Student: The target is a VapC family toxin of a type II toxin-antitoxin system, from an uncultured Caulobacter species.

Target sequence: MNYVLDASMALAMLFDDEVTAETEMALDIVAEVGAVVPSLWRLEVANALRSAALRRRYDIGSLDAMLDQLKQLPISVDGETDERAWGPTLDLSRTEGLPVYDAAYLELALRLDATLLSCDRDLVARARARGLGVIAP

Starting minibinder: MDERIERLLELAHEILRGNLTRENFEELRRLLRALAEEYRGDPEVVEAAERFIEAADEAEDSGSREAVRELWRAEIRANIALYRAAAR

Predicted starting complex, target first:
Amino acid sequence: MNYVLDASMALAMLFDDEVTAETEMALDIVAEVGAVVPSLWRLEVANALRSAALRRRYDIGSLDAMLDQLKQLPISVDGETDERAWGPTLDLSRTEGLPVYDAAYLELALRLDATLLSCDRDLVARARARGLGVIAP
Amino acid sequence: MDERIERLLELAHEILRGNLTRENFEELRRLLRALAEEYRGDPEVVEAAERFIEAADEAEDSGSREAVRELWRAEIRANIALYRAAAR
Repeated sequence: MNYVLDASMALAMLFDDEVTAETEMALDIVAEVGAVVPSLWRLEVANALRSAALRRRYDIGSLDAMLDQLKQLPISVDGETDERAWGPTLDLSRTEGLPVYDAAYLELALRLDATLLSCDRDLVARARARGLGVIAP
Repeated sequence: MDERIERLLELAHEILRGNLTRENFEELRRLLRALAEEYRGDPEVVEAAERFIEAADEAEDSGSREAVRELWRAEIRANIALYRAAAR
């Protein structure tokens, strides 16, 4: 079974105040089985953590600690993200009305027949409509 | 990055994935006590290390997934405190 992790769930796994039954399941799955992410995921996580830190007045050291925590999990980067960007991914973005970055996660999950681990309501809805497994709060 | 912090990350991850050996917990506590002593003038580090040790004791005692996940999060709090202390 393959799992695709997006940035929203990665952040939810890190923050104490976002613990739900579903974020706990996702953490167990990623720790034990691993997950696959599109190549843009590292940039999205870094940007999302930076934004969360600015809102919560976290400093640079907090970002480094959180990134180091994620680096220890068995998360692998998909090697086809760039190759698919201007074809299947862009087509999905148009068809589903998703931003291209979100469509990259949907494309990867469809290609791998993977269960999506996400807190993003729009992405989750599209994945479910296409018959994919989803773990979402 | 401090080699002790790298080792704490490795140990916490091994415990998170279900490797609940006495050896892992003993090494984790040893590293935390050493770090707390080194940073004894920093109450944020000392408090975070103490809570991390408490979480390790609970995870070892219970073996529950809940306690193990709480240990992993306690490490995040400890690492934040350590990174802040290093920046000062």

Tutor: Every structure here, and every gain, loss or tie in binding, is an estimate from computation rather than a measurement.

Student: The first variant swaps R to H at position 69, W to H at 72 and R to K at 73. Binder R69 forms salt bridges with target E24 and D28, W72 packs against target L14, L27, Q69 and L73, and R73 hydrogen-bonds to the target's M13 backbone. Is the variant predicted to bind more strongly or more weakly?

Tutor: Much more weakly, with no reliable placement on the target. Losing both charge pairing and a large greasy ring is a plausible cause.

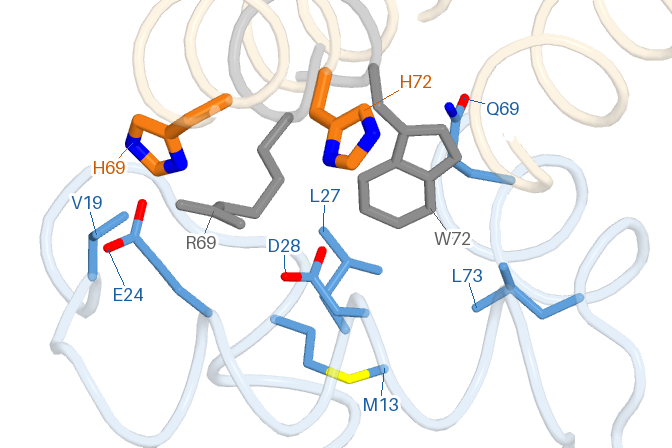
R to H at 69 and W to H at 72 on the parent's pose near target E24, L27 and D28, with old side chains gray, new ones orange and target residues blue. Here and below, any dashes link polar atoms that lie close in one sampled model; the discussion ignores those that don't recur across predictions.

Student: Next come L to R at position 16, R to M at 69 and E to L at 75. Besides R69's salt bridges, the parent has L16 against target L27 and A31, and E75 hydrogen-bonded to target Q69. Is predicted binding unchanged?

Tutor: No, it falls sharply, and the docking becomes uncertain. Putting charge on a nonpolar patch while removing polar partners elsewhere probably mismatches the surfaces.

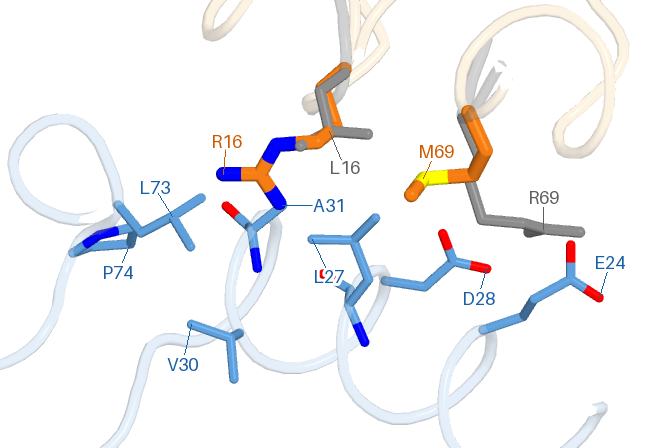
L to R at 16 and R to M at 69 on the parent's pose, near target L27, D28 and A31.

Student: Is R to H at position 73 alone, replacing the partner of the target's M13 backbone, expected to increase affinity?

Tutor: No, little change is expected, so the parent stays. H73 rests against target D16, while binder W72 picks up the bond to M13, perhaps compensating.

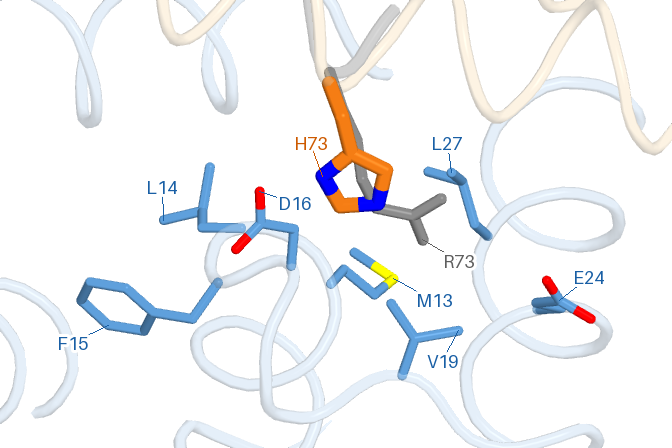
R to H at 73, near target M13 and D16.

Student: Take R to Y at position 65, R to K at 69, I to Q at 76 and Y to N at 83. Binder R65 and R69 both pair with target D28, and I76 touches target L14 and Q69. Y83 covers target G61, D64 and A65 and hydrogen-bonds to D68. Does this variant bind more tightly in the model?

Tutor: No, far less tightly, with no dependable pose. Contacts all along the binder's fourth helix change together, so no single swap can be blamed.

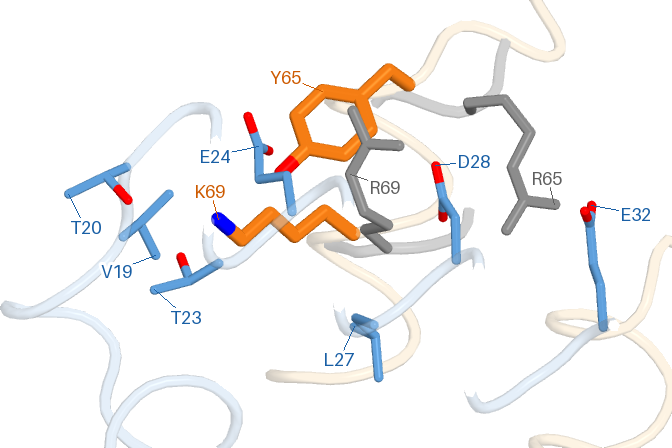
R to Y at 65 and R to K at 69 on the parent's pose, near target E24 and D28.

Student: Binder L9 lies against target D68, Q69 and Q72. Is L to V at position 9 predicted to be stronger or weaker?

Tutor: Weaker. Valine keeps only the Q72 contact, suggesting that leucine's extra reach matters.

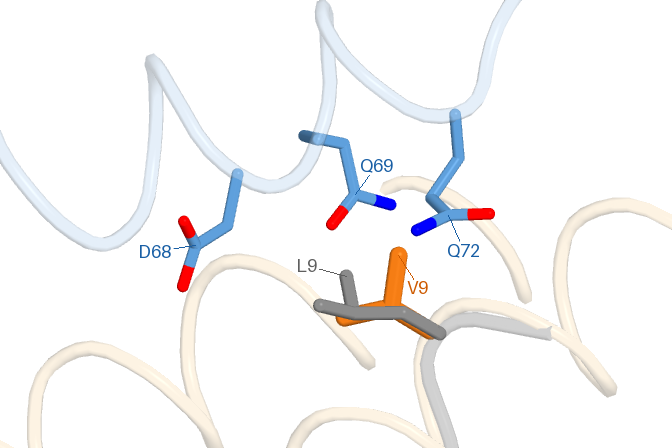
L to V at 9, near target D68, Q69 and Q72.

Student: Does R to V at position 73, again replacing the arginine bonded to target M13, leave predicted binding unchanged?

Tutor: No, it drops steeply, and no clear pose emerges. Histidine is tolerated, so arginine itself is dispensable. Valine may suit this partly polar spot badly, and its branching is unfavorable in helices.

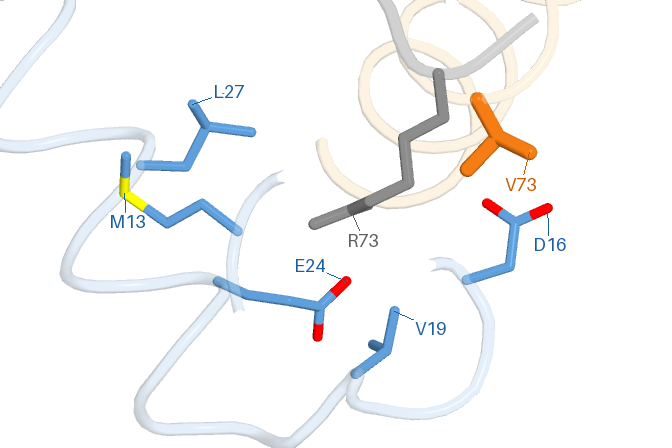
R to V at 73 on the parent's pose, near target M13 and D16.

Student: What about R to K at position 73, E to R at 75 and I to D at 76? The old residues contact target M13, Q69 and L14. Is affinity expected to increase?

Tutor: No, a large decrease is expected, without a trustworthy pose. Aspartate beside the target's nonpolar L14 could be costly, as could the charge reversal at 75.

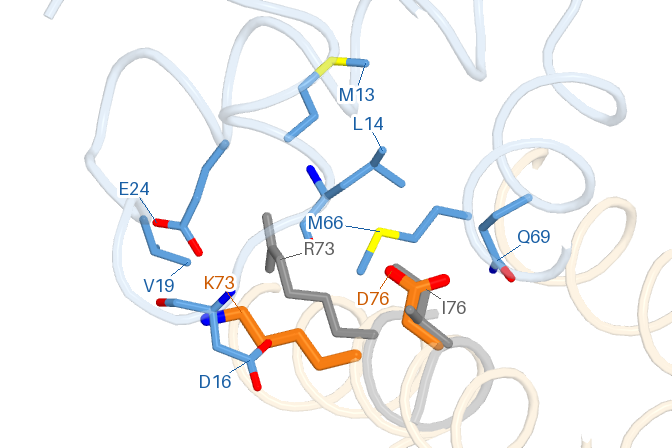
R to K at 73 and I to D at 76 on the parent's pose, near target M13, L14 and Q69.

Student: Binder E44, in the third helix, has no steady target contact. With E to D at position 44, is modelled binding tighter?

Tutor: Yes, tighter, and this becomes the parent. D44 makes no steady contact either. Binder N79 gains a hydrogen bond to target Q69 and Y83 loses touch with target G61, but the contacts don't really explain the gain.

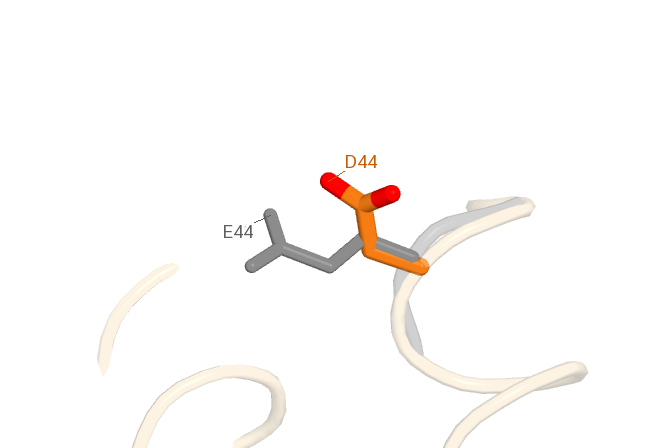
E to D at 44, with no target residue close enough to draw.

Student: Now I to M at position 5, H to Y at 13 and L to A at 32. Only binder H13 has a steady contact, packing against target Q72 and bonding to its backbone. Is the prediction stronger or weaker?

Tutor: Stronger, and all three carry forward. Y13 spreads across target A31, Q72, L73 and P74 and hydrogen-bonds to the A31 backbone. A larger ring with a hydroxyl tip plausibly suits this mostly nonpolar patch, though the other swaps may contribute from outside the interface.

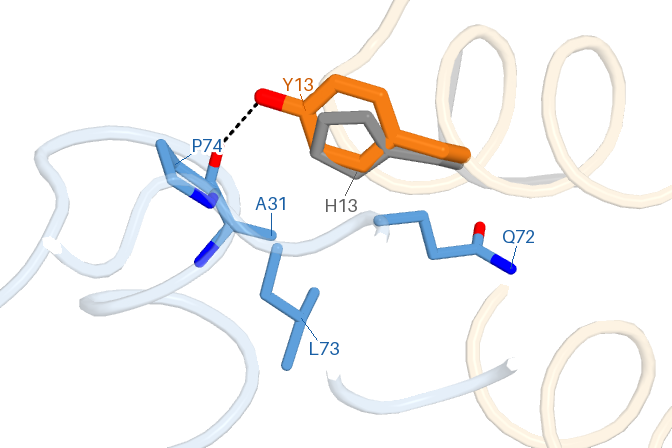
H to Y at 13, near target A31, Q72, L73 and P74.

Student: Consider I to S at position 76, I to G at 80 and Y to N at 83. The old side chains cover target L14, Q69, S62 and the stretch around A65. Is predicted binding unchanged?

Tutor: No, it goes far down, with no settled pose. Shrinking side chains on successive helical turns probably strips away too much packing.

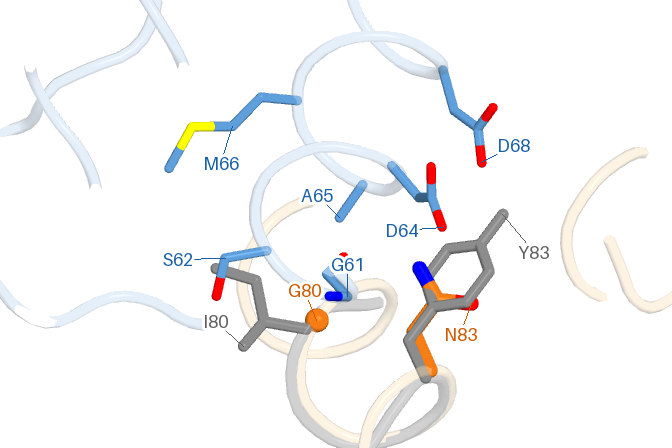
I to G at 80 and Y to N at 83 on the parent's pose, near target S62, A65 and D68.

Student: Another variant has M to R at position 1, L to Y at 16, R to K at 65 and E to Y at 75. Binder M1 touches target D68, L16 meets target L27 and A31, R65 pairs with target D28, and E75 now only grazes target Q69 and Q72. Should we expect higher affinity?

Tutor: No, much lower, and the placement is unreliable. Tyrosine may crowd the site that leucine fills, but that swap isn't isolated.

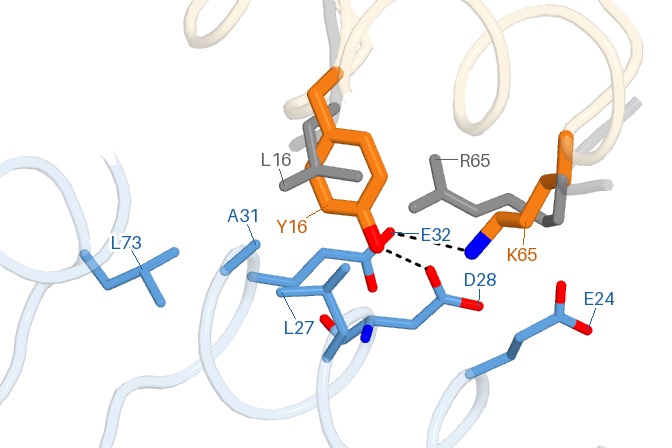
L to Y at 16 and R to K at 65, near target L27, D28 and A31.

Student: W to N at position 72 replaces the ring against target L14, L27, Q69 and L73. Does it bind more tightly in the model?

Tutor: No, far less tightly, with no convincing pose. This lone swap marks W72 as a likely anchor, since small, polar asparagine cannot cover those leucines.

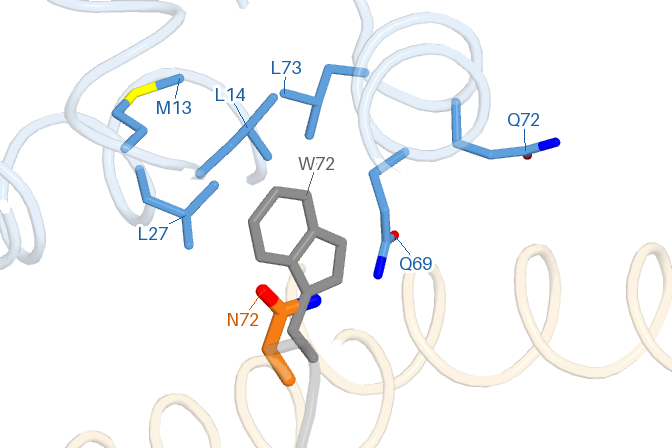
W to N at 72, near target L14, L27 and L73.

Student: Binder I80 rests on target S62. Is I to M at position 80 predicted to be stronger or weaker?

Tutor: Neither, about on par, and it isn't kept. Methionine also reaches target Y58, but its flexibility may offset the extra contact.

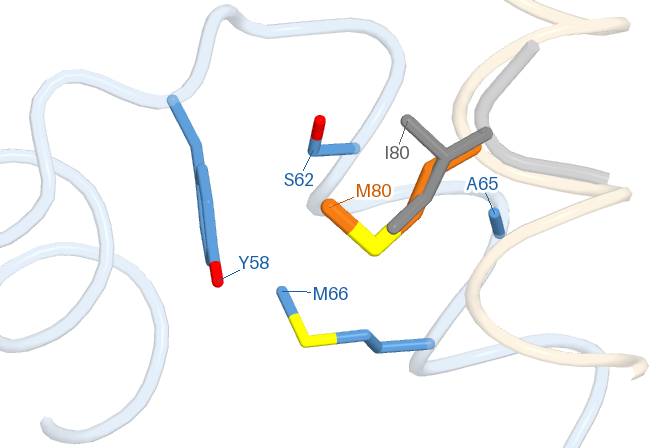
I to M at 80, near target Y58 and S62.

Student: Then L to I at position 16, R to Y at 69, Y to L at 83 and R to V at 84. The old residues meet target L27 and A31, E24 and D28, the D68 region, and D59, respectively. Is predicted binding unchanged?

Tutor: No, it declines greatly, and the pose is unresolved. Removing two salt-bridging arginines and a hydroxyl probably leaves the target's acidic groups short of partners.

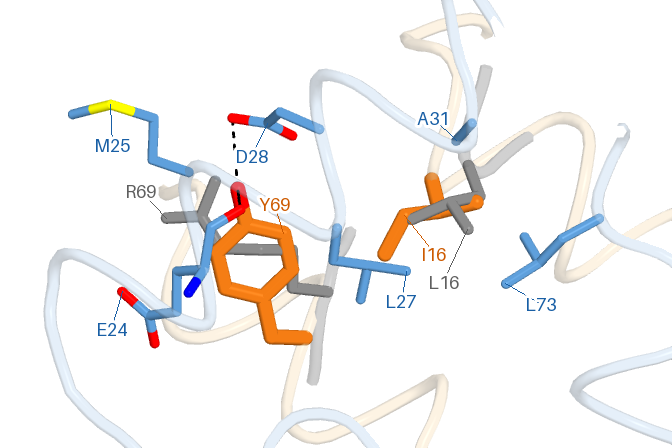
L to I at 16 and R to Y at 69, near target E24, L27 and D28.

Student: Suppose we swap E to Q at position 10, S to T at 64 and R to H at 73. Only binder R73 has steady contacts, with target M13 and V19. Is an affinity increase expected?

Tutor: No, essentially no change, so the parent stays. H73 keeps the M13 backbone bond and touches target D16, while Q10 merely brushes target Q72. Histidine again seems an adequate substitute.

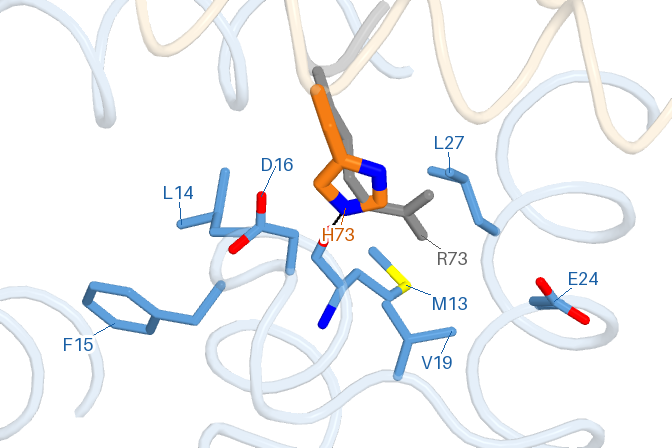
R to H at 73, near target M13, D16 and V19.

Student: Here are L to I at position 28, D to R at 61, R to H at 73 and I to G at 76. The first two lack steady contacts, while R73 meets target M13 and V19, and I76 meets target L14 and Q69. Is modelled binding tighter?

Tutor: Yes, and all four enter the parent. H73 and G76 hardly touch the target. However, binder R65 adds a salt bridge to target E32, N79 hydrogen-bonds to target D68, and W72 trades target L14 for Q72. Glycine may let the helix settle differently, and R61 may complement the acidic target from a distance, but neither is tested alone.

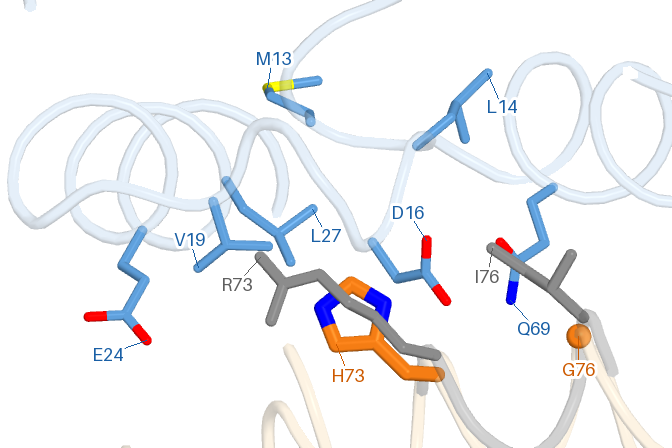
R to H at 73 and I to G at 76, near target M13, L14 and Q69.

Student: Now Y to L at position 13, S to T at 64 and G to I at 76. Binder Y13 spans target A31, Q72, L73 and P74, S64 has no steady contact, and G76 skims target A65 and Q69. Is the prediction stronger or weaker?

Tutor: Much weaker. Leucine at 13 touches only target A31. I76 regains its earlier packing, but R65 loses target E32 and W72 loses target Q72. This fits a benefit from tyrosine, glycine or both.

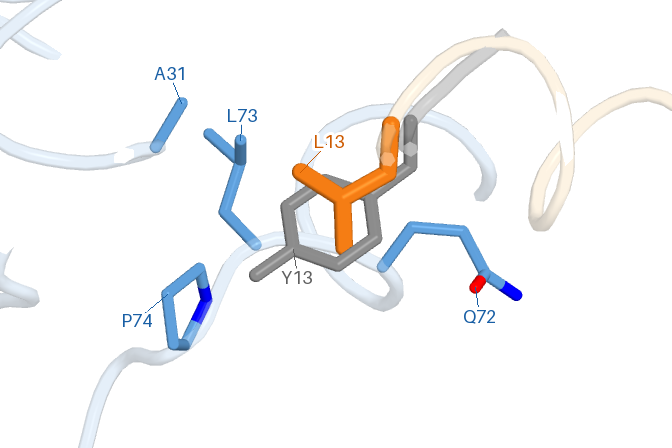
Y to L at 13, near target A31, Q72, L73 and P74.

Student: Combine L to V at position 9, R to K at 65 and Y to L at 83. Binder L9 touches target D68, Q69 and Q72, R65 pairs with target D28 and E32, and Y83 packs on and bonds to target D68. Is predicted binding unchanged?

Tutor: No, it falls a long way. K65 keeps both salt bridges, but V9 and L83 both lose target D68, and W72 slips off target Q72 and L73. Lost packing and the missing hydroxyl seem likelier causes than lysine.

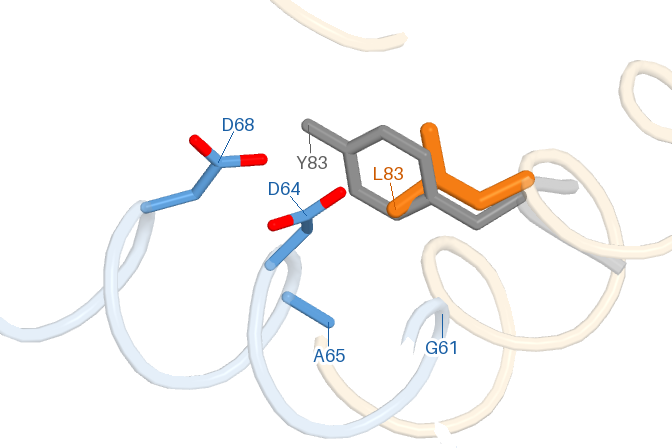
Y to L at 83, near target A65 and D68.

Student: Is Y to L at position 83 alone, replacing the ring on target G61, D64, A65 and D68, expected to increase affinity?

Tutor: No, a decrease is expected, though smaller than for the triple swap. Leucine keeps the other contacts but loses both packing and hydrogen bonding with D68, which probably explains tyrosine's advantage.

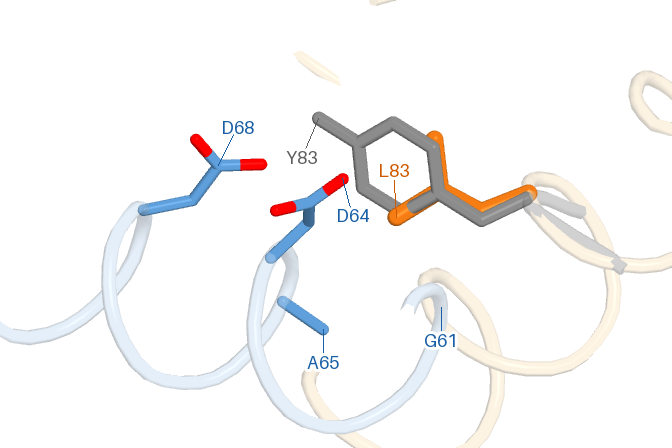
Y to L at 83, near target G61, D64, A65 and D68.

Student: Which design comes out best overall?

Tutor: The current parent, predicted to bind far better than the start, with a confidently modelled interface. It carries M5, Y13, I28, A32, D44, R61, H73 and G76.

Its sequence: MDERMERLLELAYEILRGNLTRENFEEIRRLARALAEEYRGDPDVVEAAERFIEAADEAERSGSREAVRELWHAEGRANIALYRAAAR

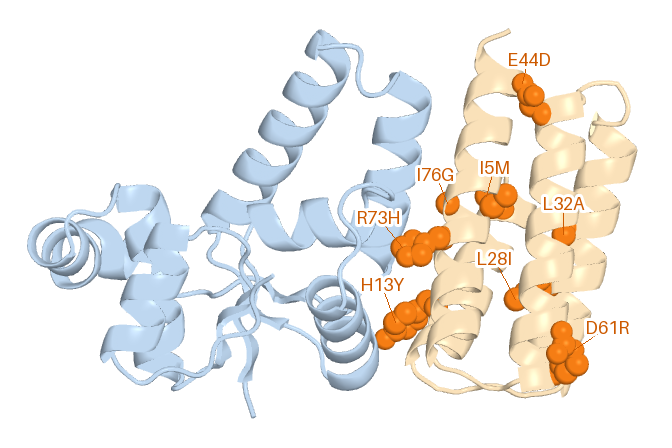
The final complex, with the target pale blue, the binder pale orange and the changed side chains as orange spheres.

Student: So what does this target want from a binder?

Tutor: The predictions favor tryptophan at binder position 72 against target L27 and L73, leucine at 9 reaching target D68 and Q69, and tyrosine at 83 bonding to target D68. Single swaps support each. Combined swaps suggest tyrosine at 13 and leucine at 16 around target A31, with positive side chains at 65, 69 and 84 facing target E24, D28, E32 and D59. Polar E75 and N79 supply hydrogen bonds to target Q69 and D68.

Position 73 accepts arginine or histidine, 80 accepts isoleucine or methionine, and glycine fits at 76 in the best design. The predictions argue against valine at 9 or 73, shrinking the aromatic anchors, and stripping away the partners of the target's acidic residues.